# Side-chain preferences of a minibinder against a Clostridium TATA-box binding protein

A tyrosine in the loop just beyond the target's long, largely hydrophobic N-terminal helix marks where that helix meets a patch of loops and strands. Together they form the binding site on a Clostridium protein annotated as TATA-box binding, whose sequence here may be a single domain.

Target sequence: MKNIKKGVVFFITVVSIFLNYKISYAYKNIDYFEKFIKTTGSKVIEYGINTKFETDTNGQELVKYFKDGISIIGCTKLNTYENKGNYNIEFKSVNIKGYVLIQTLKEKSYVSINVIKKDNTNKLSQLQSQIRELKEGLSKSQDIYYQYLKAKLPNNNLVKVNNDLISLLRNTGTINVHSVKINNGFSTCAYTAQYQSKRNNGKLMDLNYALSNYSSGAYITIATPEIITTY

Starting binder sequence: SEEDKGYIRILKRYLELIYMLEKGYPEEELVEFYDSLMKEVYRVAYPTDKEAYYILKYHIERLFDSGIVFLRRKKLAQ

The predicted pose of the binder on its target:
């Protein structure tokens, strides 16, 4: 082989991916969702998963696939709407709600999945595994799973809570810790090397939490890689 | 060629960075070495192949940041 450039670029790519995997695996046993809940003494209210991907599977086959497969998350009611080759599968039960949006463009289908569970126990990792299993039956691409957990804080001393969480992040070797005051609390992001990440202004992040005061109480929302609008 | 020699230097310095991360060099030394490596990646790759530059930049930056987290956790465990 005479192309040194291609060989070097390929080698660095493969080795970097492999080493990042090994680093993540070696230290993945820090569950920041559980650690934050324990540190704050908060009580879980809900958690959710959002992901988007594309597939070559046509829309009608996708509707059948999700109708057959969505029972894995415990849904009991499905409503399907179609308009011009686009599908919306809505599902709701006592403690579960969500949707699957399917948009056909050219010869690709674009799928968005959103699932929220109301639960006083943190089963986010189980939900992520269930959604990953559904997605990987359709696409092998490495798509981002946005995950979040929301919990009620036992009190509204958000300054102390934020300081405690920043200390926890720093005491676990986290980098790129950045906290800002928002109207009713704080928003903090960081890079833990444990979750799927994104770049924000050239810096990696893979964890974001918000502390918020409302008339109903004080809350924490914990998300990876970041908090997104679920509406 | 000179371009080939540049990519070989990038590879050698990339491997040295991995070694320094594994051995737990001081963060100041790691940052200086990393910054120097990224300047060389830019100098060698960007003028002739911007795609190769952005691929190398993405993977080396990510590995470095993850490596720093790894070393900090290792120190905290001691």
């Amino acid at each position: 082989m005479k192309n040194i450039k291609k060989g070097v670029v390929f080698f660095i790519t493969v080795v970097s991916i492999f080493l990042n995997y090994k680093i993540s695996y070696a230290y993945k046993n820090i569950d920041y969702f559980e650690k934050f809940i324990k540190t704050t003494g908060s009580k879980v209210i809900e958690y959710g998963i959002n992901t988007k991907f594309e597939t070559d599977t046509n829309g009608q086959e996708l509707v059948k696939y999700f109708k057959d497969g969505i029972s894995i998350i415990g849904c009991t009611k499905l409503n399907t709407y179609e308009n011009k080759g686009n599908y919306n599968i809505e599902f709701k039960s006592v403690n579960i709600k969500g949707y699957v949006l399917i948009q056909t463009l050219k010869e690709k289908s674009y799928v968005s999945i959103n699932v929220i569970k109301k639960d006083n126990t943190n089963k986010l990792s189980q939900l992520q595994s269930q959604i990953r299993e559904l997605k990987e039956g359709l696409s092998k691409s490495q798509d981002i799973y946005y995950q979040y957990l929301k919990a009620k804080l036992p009190n509204n001393n958000l300054v102390k809570v934020n300081n405690d969480l920043i200390s926890l992040l720093r005491n676990t070797g986290t980098i790129n810790v950045h906290s800002v005051k928002i109207n009713n609390g704080f928003s903090t992001c960081a890079y833990t090397a444990q979750y799927q990440s994104k770049r924000n202004n050239g810096k990696l992040m893979d964890l974001n939490y918000a502390l918020s005061n409302y008339s109903s109480g004080a809350y924490i929302t914990i998300a990876t890689p970041e908090i997104i609008t679920t509406y | 060629s000179e371009e080939d020699k540049g990519y070989i230097r990038i590879l050698k310095r990339y491997l040295e960075l991995i070694y320094m991360l594994e051995k737990g060099y001081p963060e100041e030394e790691l940052v200086e070495f990393y910054d120097s490596l990224m300047k060389e990646v830019y100098r060698v790759a960007y003028p002739t192949d911007k795609e190769a530059y952005y691929i190398l930049k993405y993977h080396i930056e990510r590995l470095f940041d993850s490596g720093i987290v790894f070393l900090r956790r290792k120190k905290l465990a001691q």

The binder has 78 residues. Its helix 1 lies along the target helix, while helix 3 spans both parts of the site and reaches the tyrosine, target Tyr27. All structures and effects described here are predictions, with no input from binding measurements. Each round mutates the best binder so far, called the reference, and is compared with it.

## Round 1

Mutating Tyr7 to Lys, Ile10 to Thr, Asp65 to Glu and Phe70 to Ile sends computed binding sharply down. The variant cannot be placed reliably, so its contacts are unknown. In the reference, Tyr7 lies against target Lys5 and Val8, where a lysine might suffer charge repulsion, but the mutations cannot be judged separately.

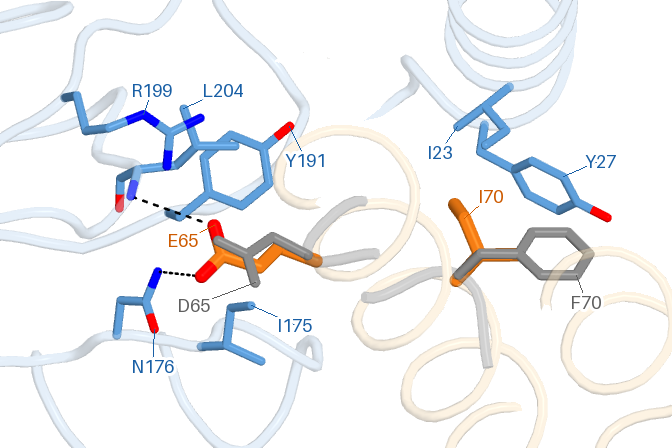
Asp65 to Glu and Phe70 to Ile, with old side chains gray, new ones orange and target residues, including Tyr27, Ile175 and Tyr191, blue. These views use one predicted model apiece and draw its polar contacts as dashes; the text counts only contacts that most of the models share.

## Round 2

With Ile55 to Leu, His59 to Ser, Arg62 to Met and Ser66 to Lys, all in helix 3, the design comes out ahead in the prediction and becomes the reference. Ser66 hydrogen-bonds to target Asn20 and Tyr191. The longer lysine keeps the first bond, exchanges the second for one to target Ser24, and lies against target Ile23 and Ala193. That reach may outweigh the contacts given up at binder positions 59 and 62, although no mutation is isolated.

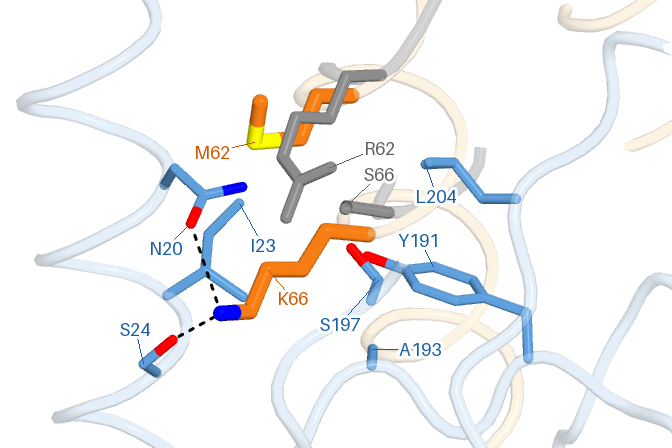
Ser66 to Lys and Arg62 to Met beside target Asn20, Ser24, Tyr191 and Ala193.

## Round 3

Asp49 to Thr, Leu56 to Glu, Leu63 to Phe and Phe70 to Ile leave the design far behind in the prediction. The binder's loop loses its salt bridge from Asp49 to target Lys5, and Glu56 brings a carboxylate against the nonpolar target Val9 and Ile12. Either could be costly, since one removes a charge pair and the other risks burying an unpaired charge.

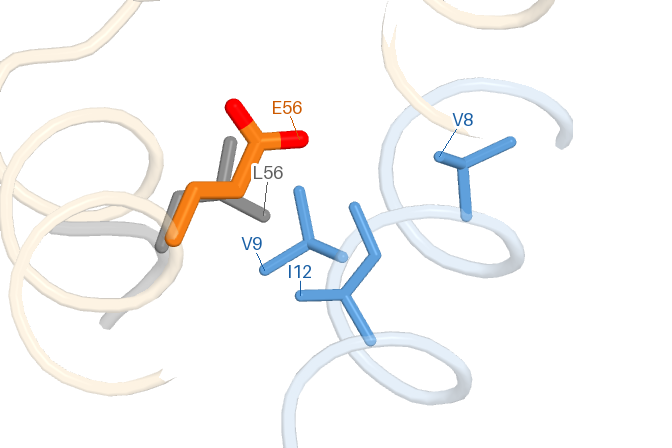
Leu56 to Glu beside target Val8, Val9 and Ile12.

## Round 4

After Leu63 to Val and Arg73 to His, computed binding goes down steeply. Val63 still meets target Leu19. Arg73, late in helix 3, hydrogen-bonds to target Tyr32 and Gln194 and the backbone of target Thr172 and Thr192, whereas histidine keeps only the Thr172 bond. Its shorter reach is the likelier cause.

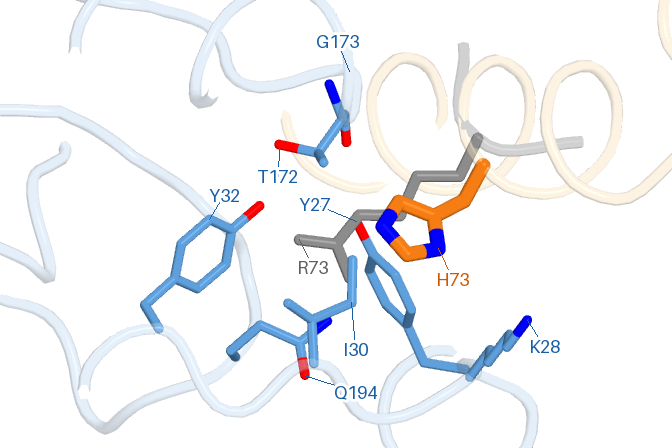
Arg73 to His among target Tyr27, Tyr32, Thr172 and Gln194.

## Round 5

The combination of Tyr7 to Asp, Tyr58 to Ile, Lys66 to Tyr and Val69 to Tyr comes out far behind in the prediction. No dependable complex emerges. In the reference, Lys66 and Val69 both sit against target Ala193, so aromatic rings there may crowd the interface.

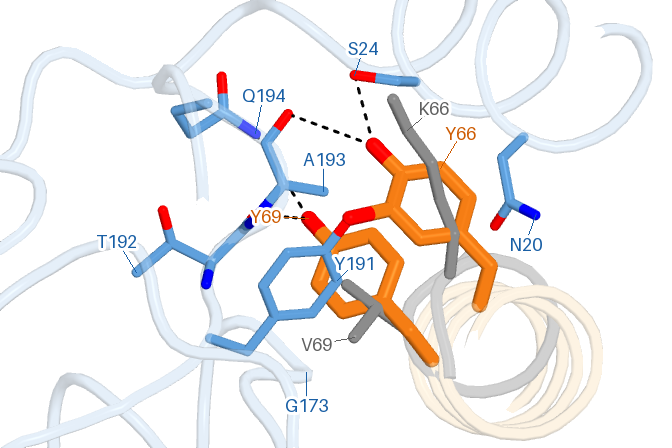
Lys66 to Tyr and Val69 to Tyr near target Asn20, Ser24, Tyr191 and Ala193.

## Round 6

Met62 to Pro and Asp65 to Asn make computed binding go up, and both are carried into the new reference. Position 62 trades contact with target Asn20 for target Leu204. Asn65 also reaches that leucine while staying against target Ile175 and Tyr191, and binder Ser59 gains a hydrogen bond to target Thr13. A neutral amide may suit this hydrophobic patch better than a carboxylate. Proline usually strains a helix, and its own contribution cannot be separated.

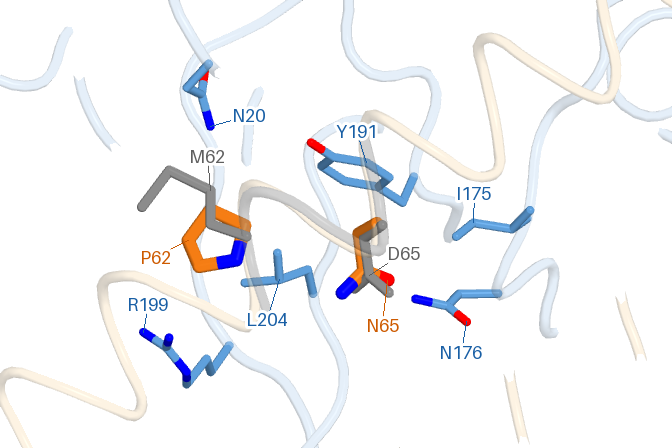
Asp65 to Asn and Met62 to Pro beside target Ile175, Tyr191 and Leu204.

## Round 7

Ile10 to Leu and Ile60 to Met leave computed binding about level, and the reference stands. Position 10 still only grazes target Ile12, while methionine takes over the contact that Ile60 makes with the same residue. These hydrophobic exchanges appear to be tolerated.

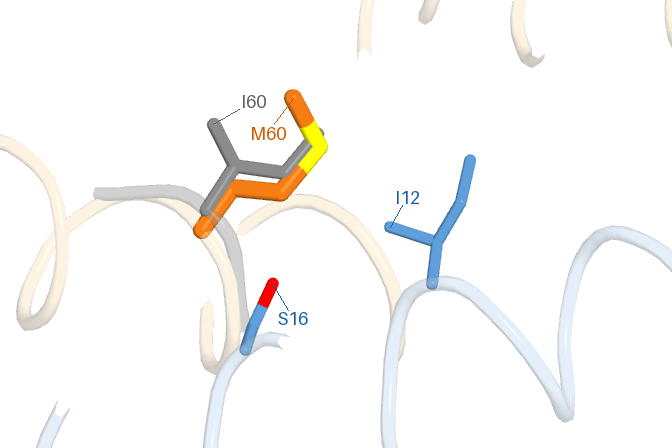
Ile60 to Met beside target Ile12 and Ser16.

## Round 8

Together, Asp4 to Phe, Tyr58 to Glu, Ser59 to Gln and Asn65 to Phe make little difference to the prediction and are not kept. Glu58 forms a salt bridge with target Arg199, while position 59 loses its hydrogen bonds to target Thr13 and Ser16, so gains and losses may cancel. Phe65 touches the same residues as asparagine, suggesting room for a larger neutral group.

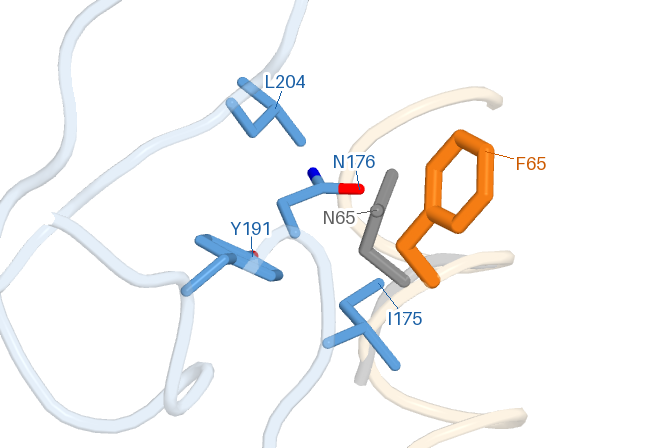
Asn65 to Phe beside target Ile175, Tyr191 and Leu204.

## Round 9

With Ile8 to Leu, Ser59 to His, Pro62 to Arg and Lys66 to Ser, computed binding goes down. The last three restore starting residues. Ser66 regains its bond to target Tyr191 but loses target Ser24, Tyr27 and Ala193. This fits a role for the lysine's length, though positions 59 and 62 again change alongside it.

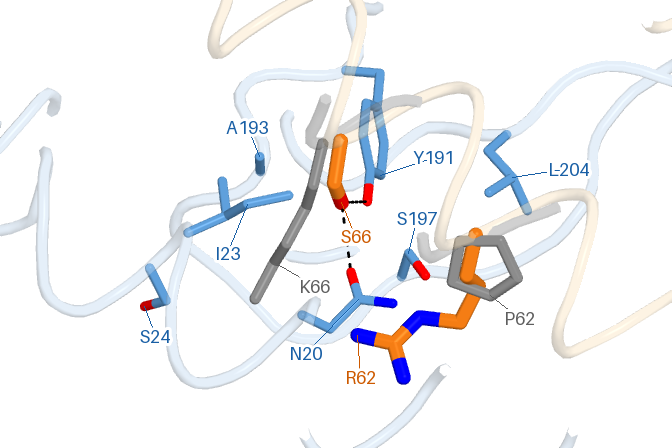
Lys66 to Ser and Pro62 to Arg near target Asn20, Ser24, Tyr191 and Leu204.

## Round 10

Tyr7 to Leu and Tyr14 to Pro put the design behind in the prediction. Tyr14 covers target Ile12 and Val15 and hydrogen-bonds to target Ser16, whereas proline hardly reaches the surface. Binder Asp4, Ile8 and Leu11 also lose contacts, which suggests that helix 1 is disturbed more widely.

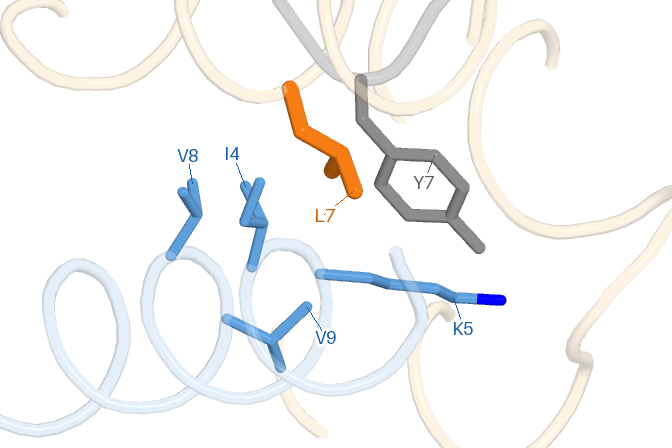
Tyr7 to Leu beside target Ile4, Lys5, Val8 and Val9.

## Round 11

The variant carrying Leu63 to Ile and Phe70 to Tyr roughly ties with the reference in the prediction and does not replace it. Ile63 adds contact with target Asn20 and Ile23, while Tyr70 leaves target Ile23 and Ala26 but stays on target Tyr27. Packing seems to be redistributed without net gain.

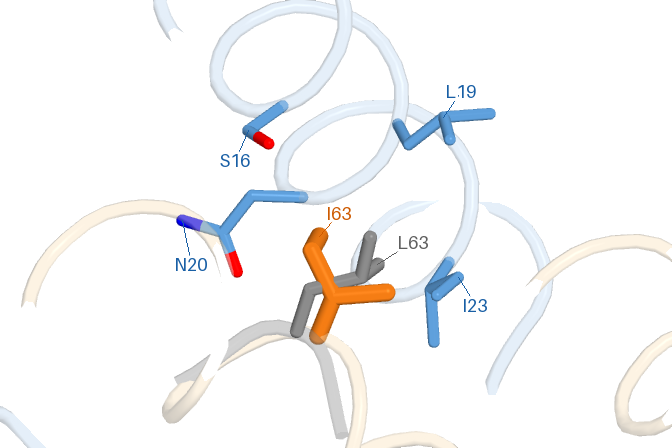
Leu63 to Ile beside target Ser16, Leu19, Asn20 and Ile23.

## Round 12

After Tyr14 to Phe and Glu16 to Lys, computed binding is essentially unchanged, and neither is retained. Phe14 keeps its ring against target Ile12 and Val15 but cannot hydrogen-bond to target Ser16. Binder position 16 makes no lasting contact in either form, so the tyrosine hydroxyl appears dispensable.

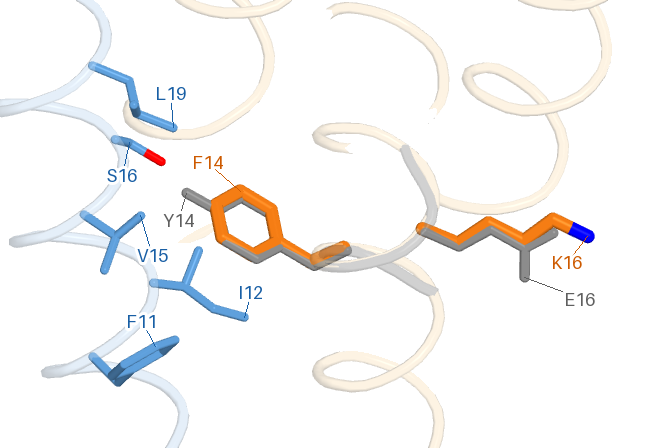
Tyr14 to Phe and Glu16 to Lys, shown with target Ile12, Val15 and Ser16.

## Round 13

Arg72 to Asn and Arg73 to Val bring computed binding down. Asn72 still finds a backbone hydrogen bond, to target Gly173 instead of Thr174, but loses target Ile175. Val73 rests on target Tyr27 with none of the arginine's hydrogen bonds. As in round 4, these target loops seem to favor a long hydrogen-bond donor.

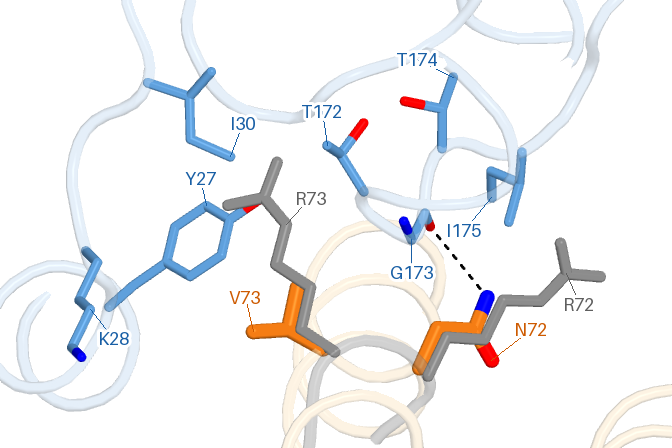
Arg73 to Val and Arg72 to Asn near target Tyr27, Thr172, Gly173 and Thr174.

## Round 14

With Glu61 to Phe and Val69 to Leu, the design falls far behind in the prediction. Position 61 loses its salt bridge to target Arg199 and any stable contact. Leu69 keeps target Ile175 and Tyr191 but leaves target Tyr27 and Ala193, and binder Arg73 loses hydrogen bonds. The missing charge pair, extra bulk displacing helix 3, or both could be responsible.

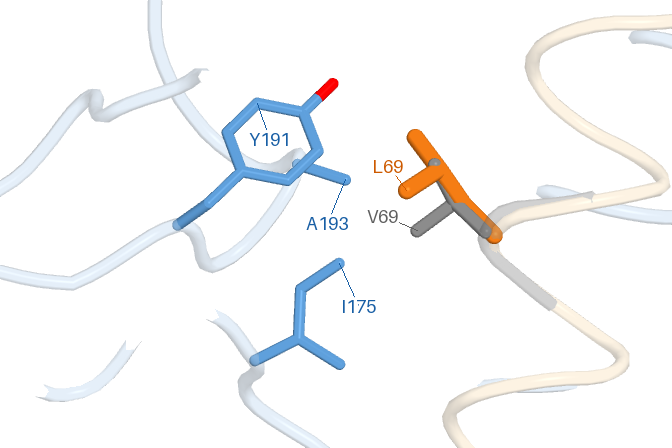
Val69 to Leu beside target Ile175, Tyr191 and Ala193, with the old binder superimposed on the new pose.

## Round 15

When Glu3 to Val, Tyr7 to Leu, Tyr14 to Phe and Leu56 to Ala are combined, computed binding goes down. Phe14 is tolerated in round 12, so suspicion falls elsewhere. Leu7 misses target Val8, and Ala56 loses target Ile12 and only brushes target Val9. Thinner cover of the target helix is a plausible explanation.

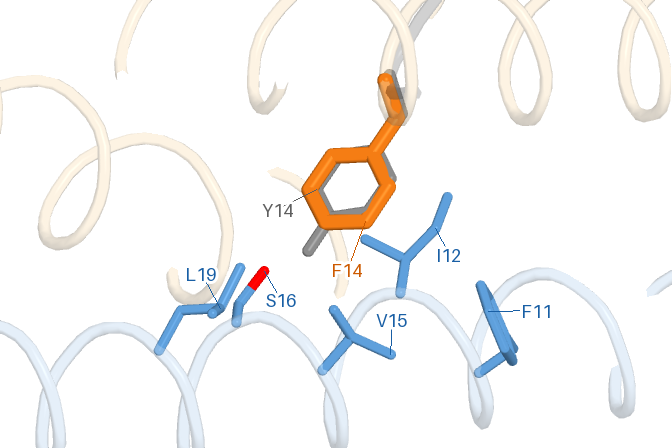
Tyr14 to Phe beside target Ile12, Val15 and Ser16.

## Round 16

Leu56 to Thr and Phe70 to Asn hold computed binding about steady, leaving the reference in place. Thr56 keeps target Ile12, and Asn70 still meets target Ile23 and Tyr27. Position 70 apparently needs no aromatic ring, and threonine may preserve enough packing at position 56 where alanine does not.

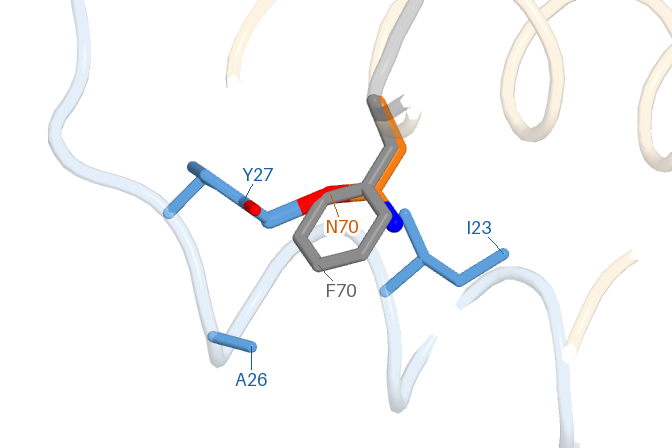
Phe70 to Asn beside target Ile23, Ala26 and Tyr27.

## Round 17

Tyr7 to Phe, Glu61 to Tyr, Val69 to Trp and Phe70 to Leu drive computed binding far down. The salt bridge to target Arg199 disappears, and of the valine's partners Trp69 retains only target Ala193. This echoes round 14, but positions 61 and 69 again change together, so their effects remain entangled.

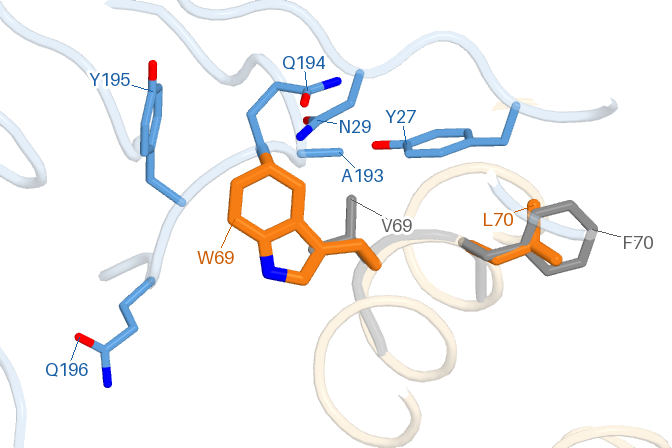
Val69 to Trp and Phe70 to Leu near target Tyr27, Ala193 and Gln194, with the old binder superimposed on the new pose.

## Round 18

The design with Ile8 to Tyr, Leu63 to Thr, Phe70 to Trp and Arg73 to His comes out far behind in the prediction. Tyr8 loses target Ile4, Thr63 loses target Ser16, and His73 lacks the bonds to target Tyr32 and Thr192. The histidine, shared with round 4, is a likely contributor, although both rounds also alter position 63.

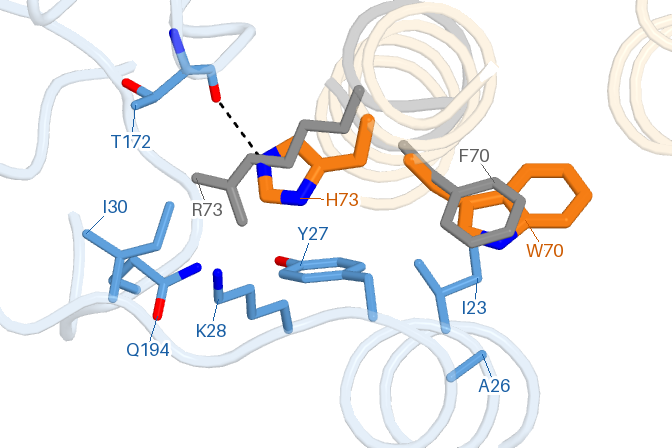
Arg73 to His and Phe70 to Trp near target Ile23, Tyr27, Ile30 and Thr172.

## What the target asks of a binder

The best design is that of round 6, which comes out far ahead of the start in the prediction. It carries Ile55 to Leu, His59 to Ser, Arg62 to Pro, Asp65 to Asn and Ser66 to Lys, and its interface is modelled with confidence.

Final binder sequence: SEEDKGYIRILKRYLELIYMLEKGYPEEELVEFYDSLMKEVYRVAYPTDKEAYYLLKYSIEPLFNKGIVFLRRKKLAQ

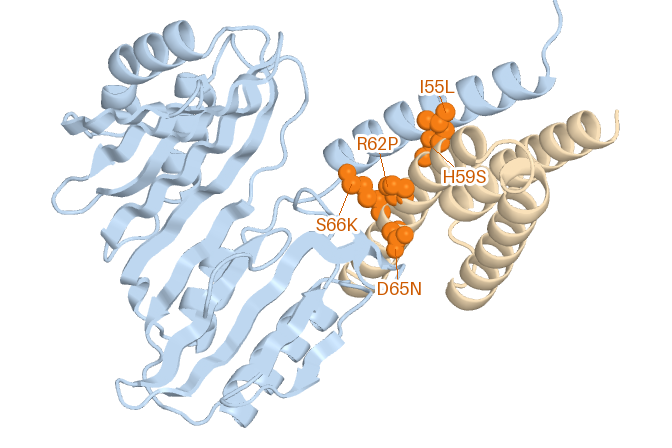
The final complex, with the target pale blue, the binder pale orange and side chains that differ from the start as orange spheres.

Along the target helix, the predictions favor hydrophobic cover from binder positions 7, 14, 56, 60 and 63. Tyr7 is best retained, position 14 accepts tyrosine or phenylalanine, and position 56 suits an uncharged residue that reaches target Ile12. Nearby, binder Asp49 pairs with target Lys5.

Toward the loops and strands, they favor a long lysine at 66 reaching target Asn20 and Ser24, a neutral residue at 65 and a compact valine at 69, with Ser59 and Pro62 accompanying the gains. Binder Glu61 supplies an acid for target Arg199, while Arg72 and Arg73 donate hydrogen bonds to the target's loop backbone. Position 70 tolerates tyrosine or asparagine.

The predictions argue against shortening Arg73, enlarging Val69 while removing Glu61, placing charge at 7 or 56, and putting proline at 14. Because every round changes several residues, these preferences are inferences from combinations.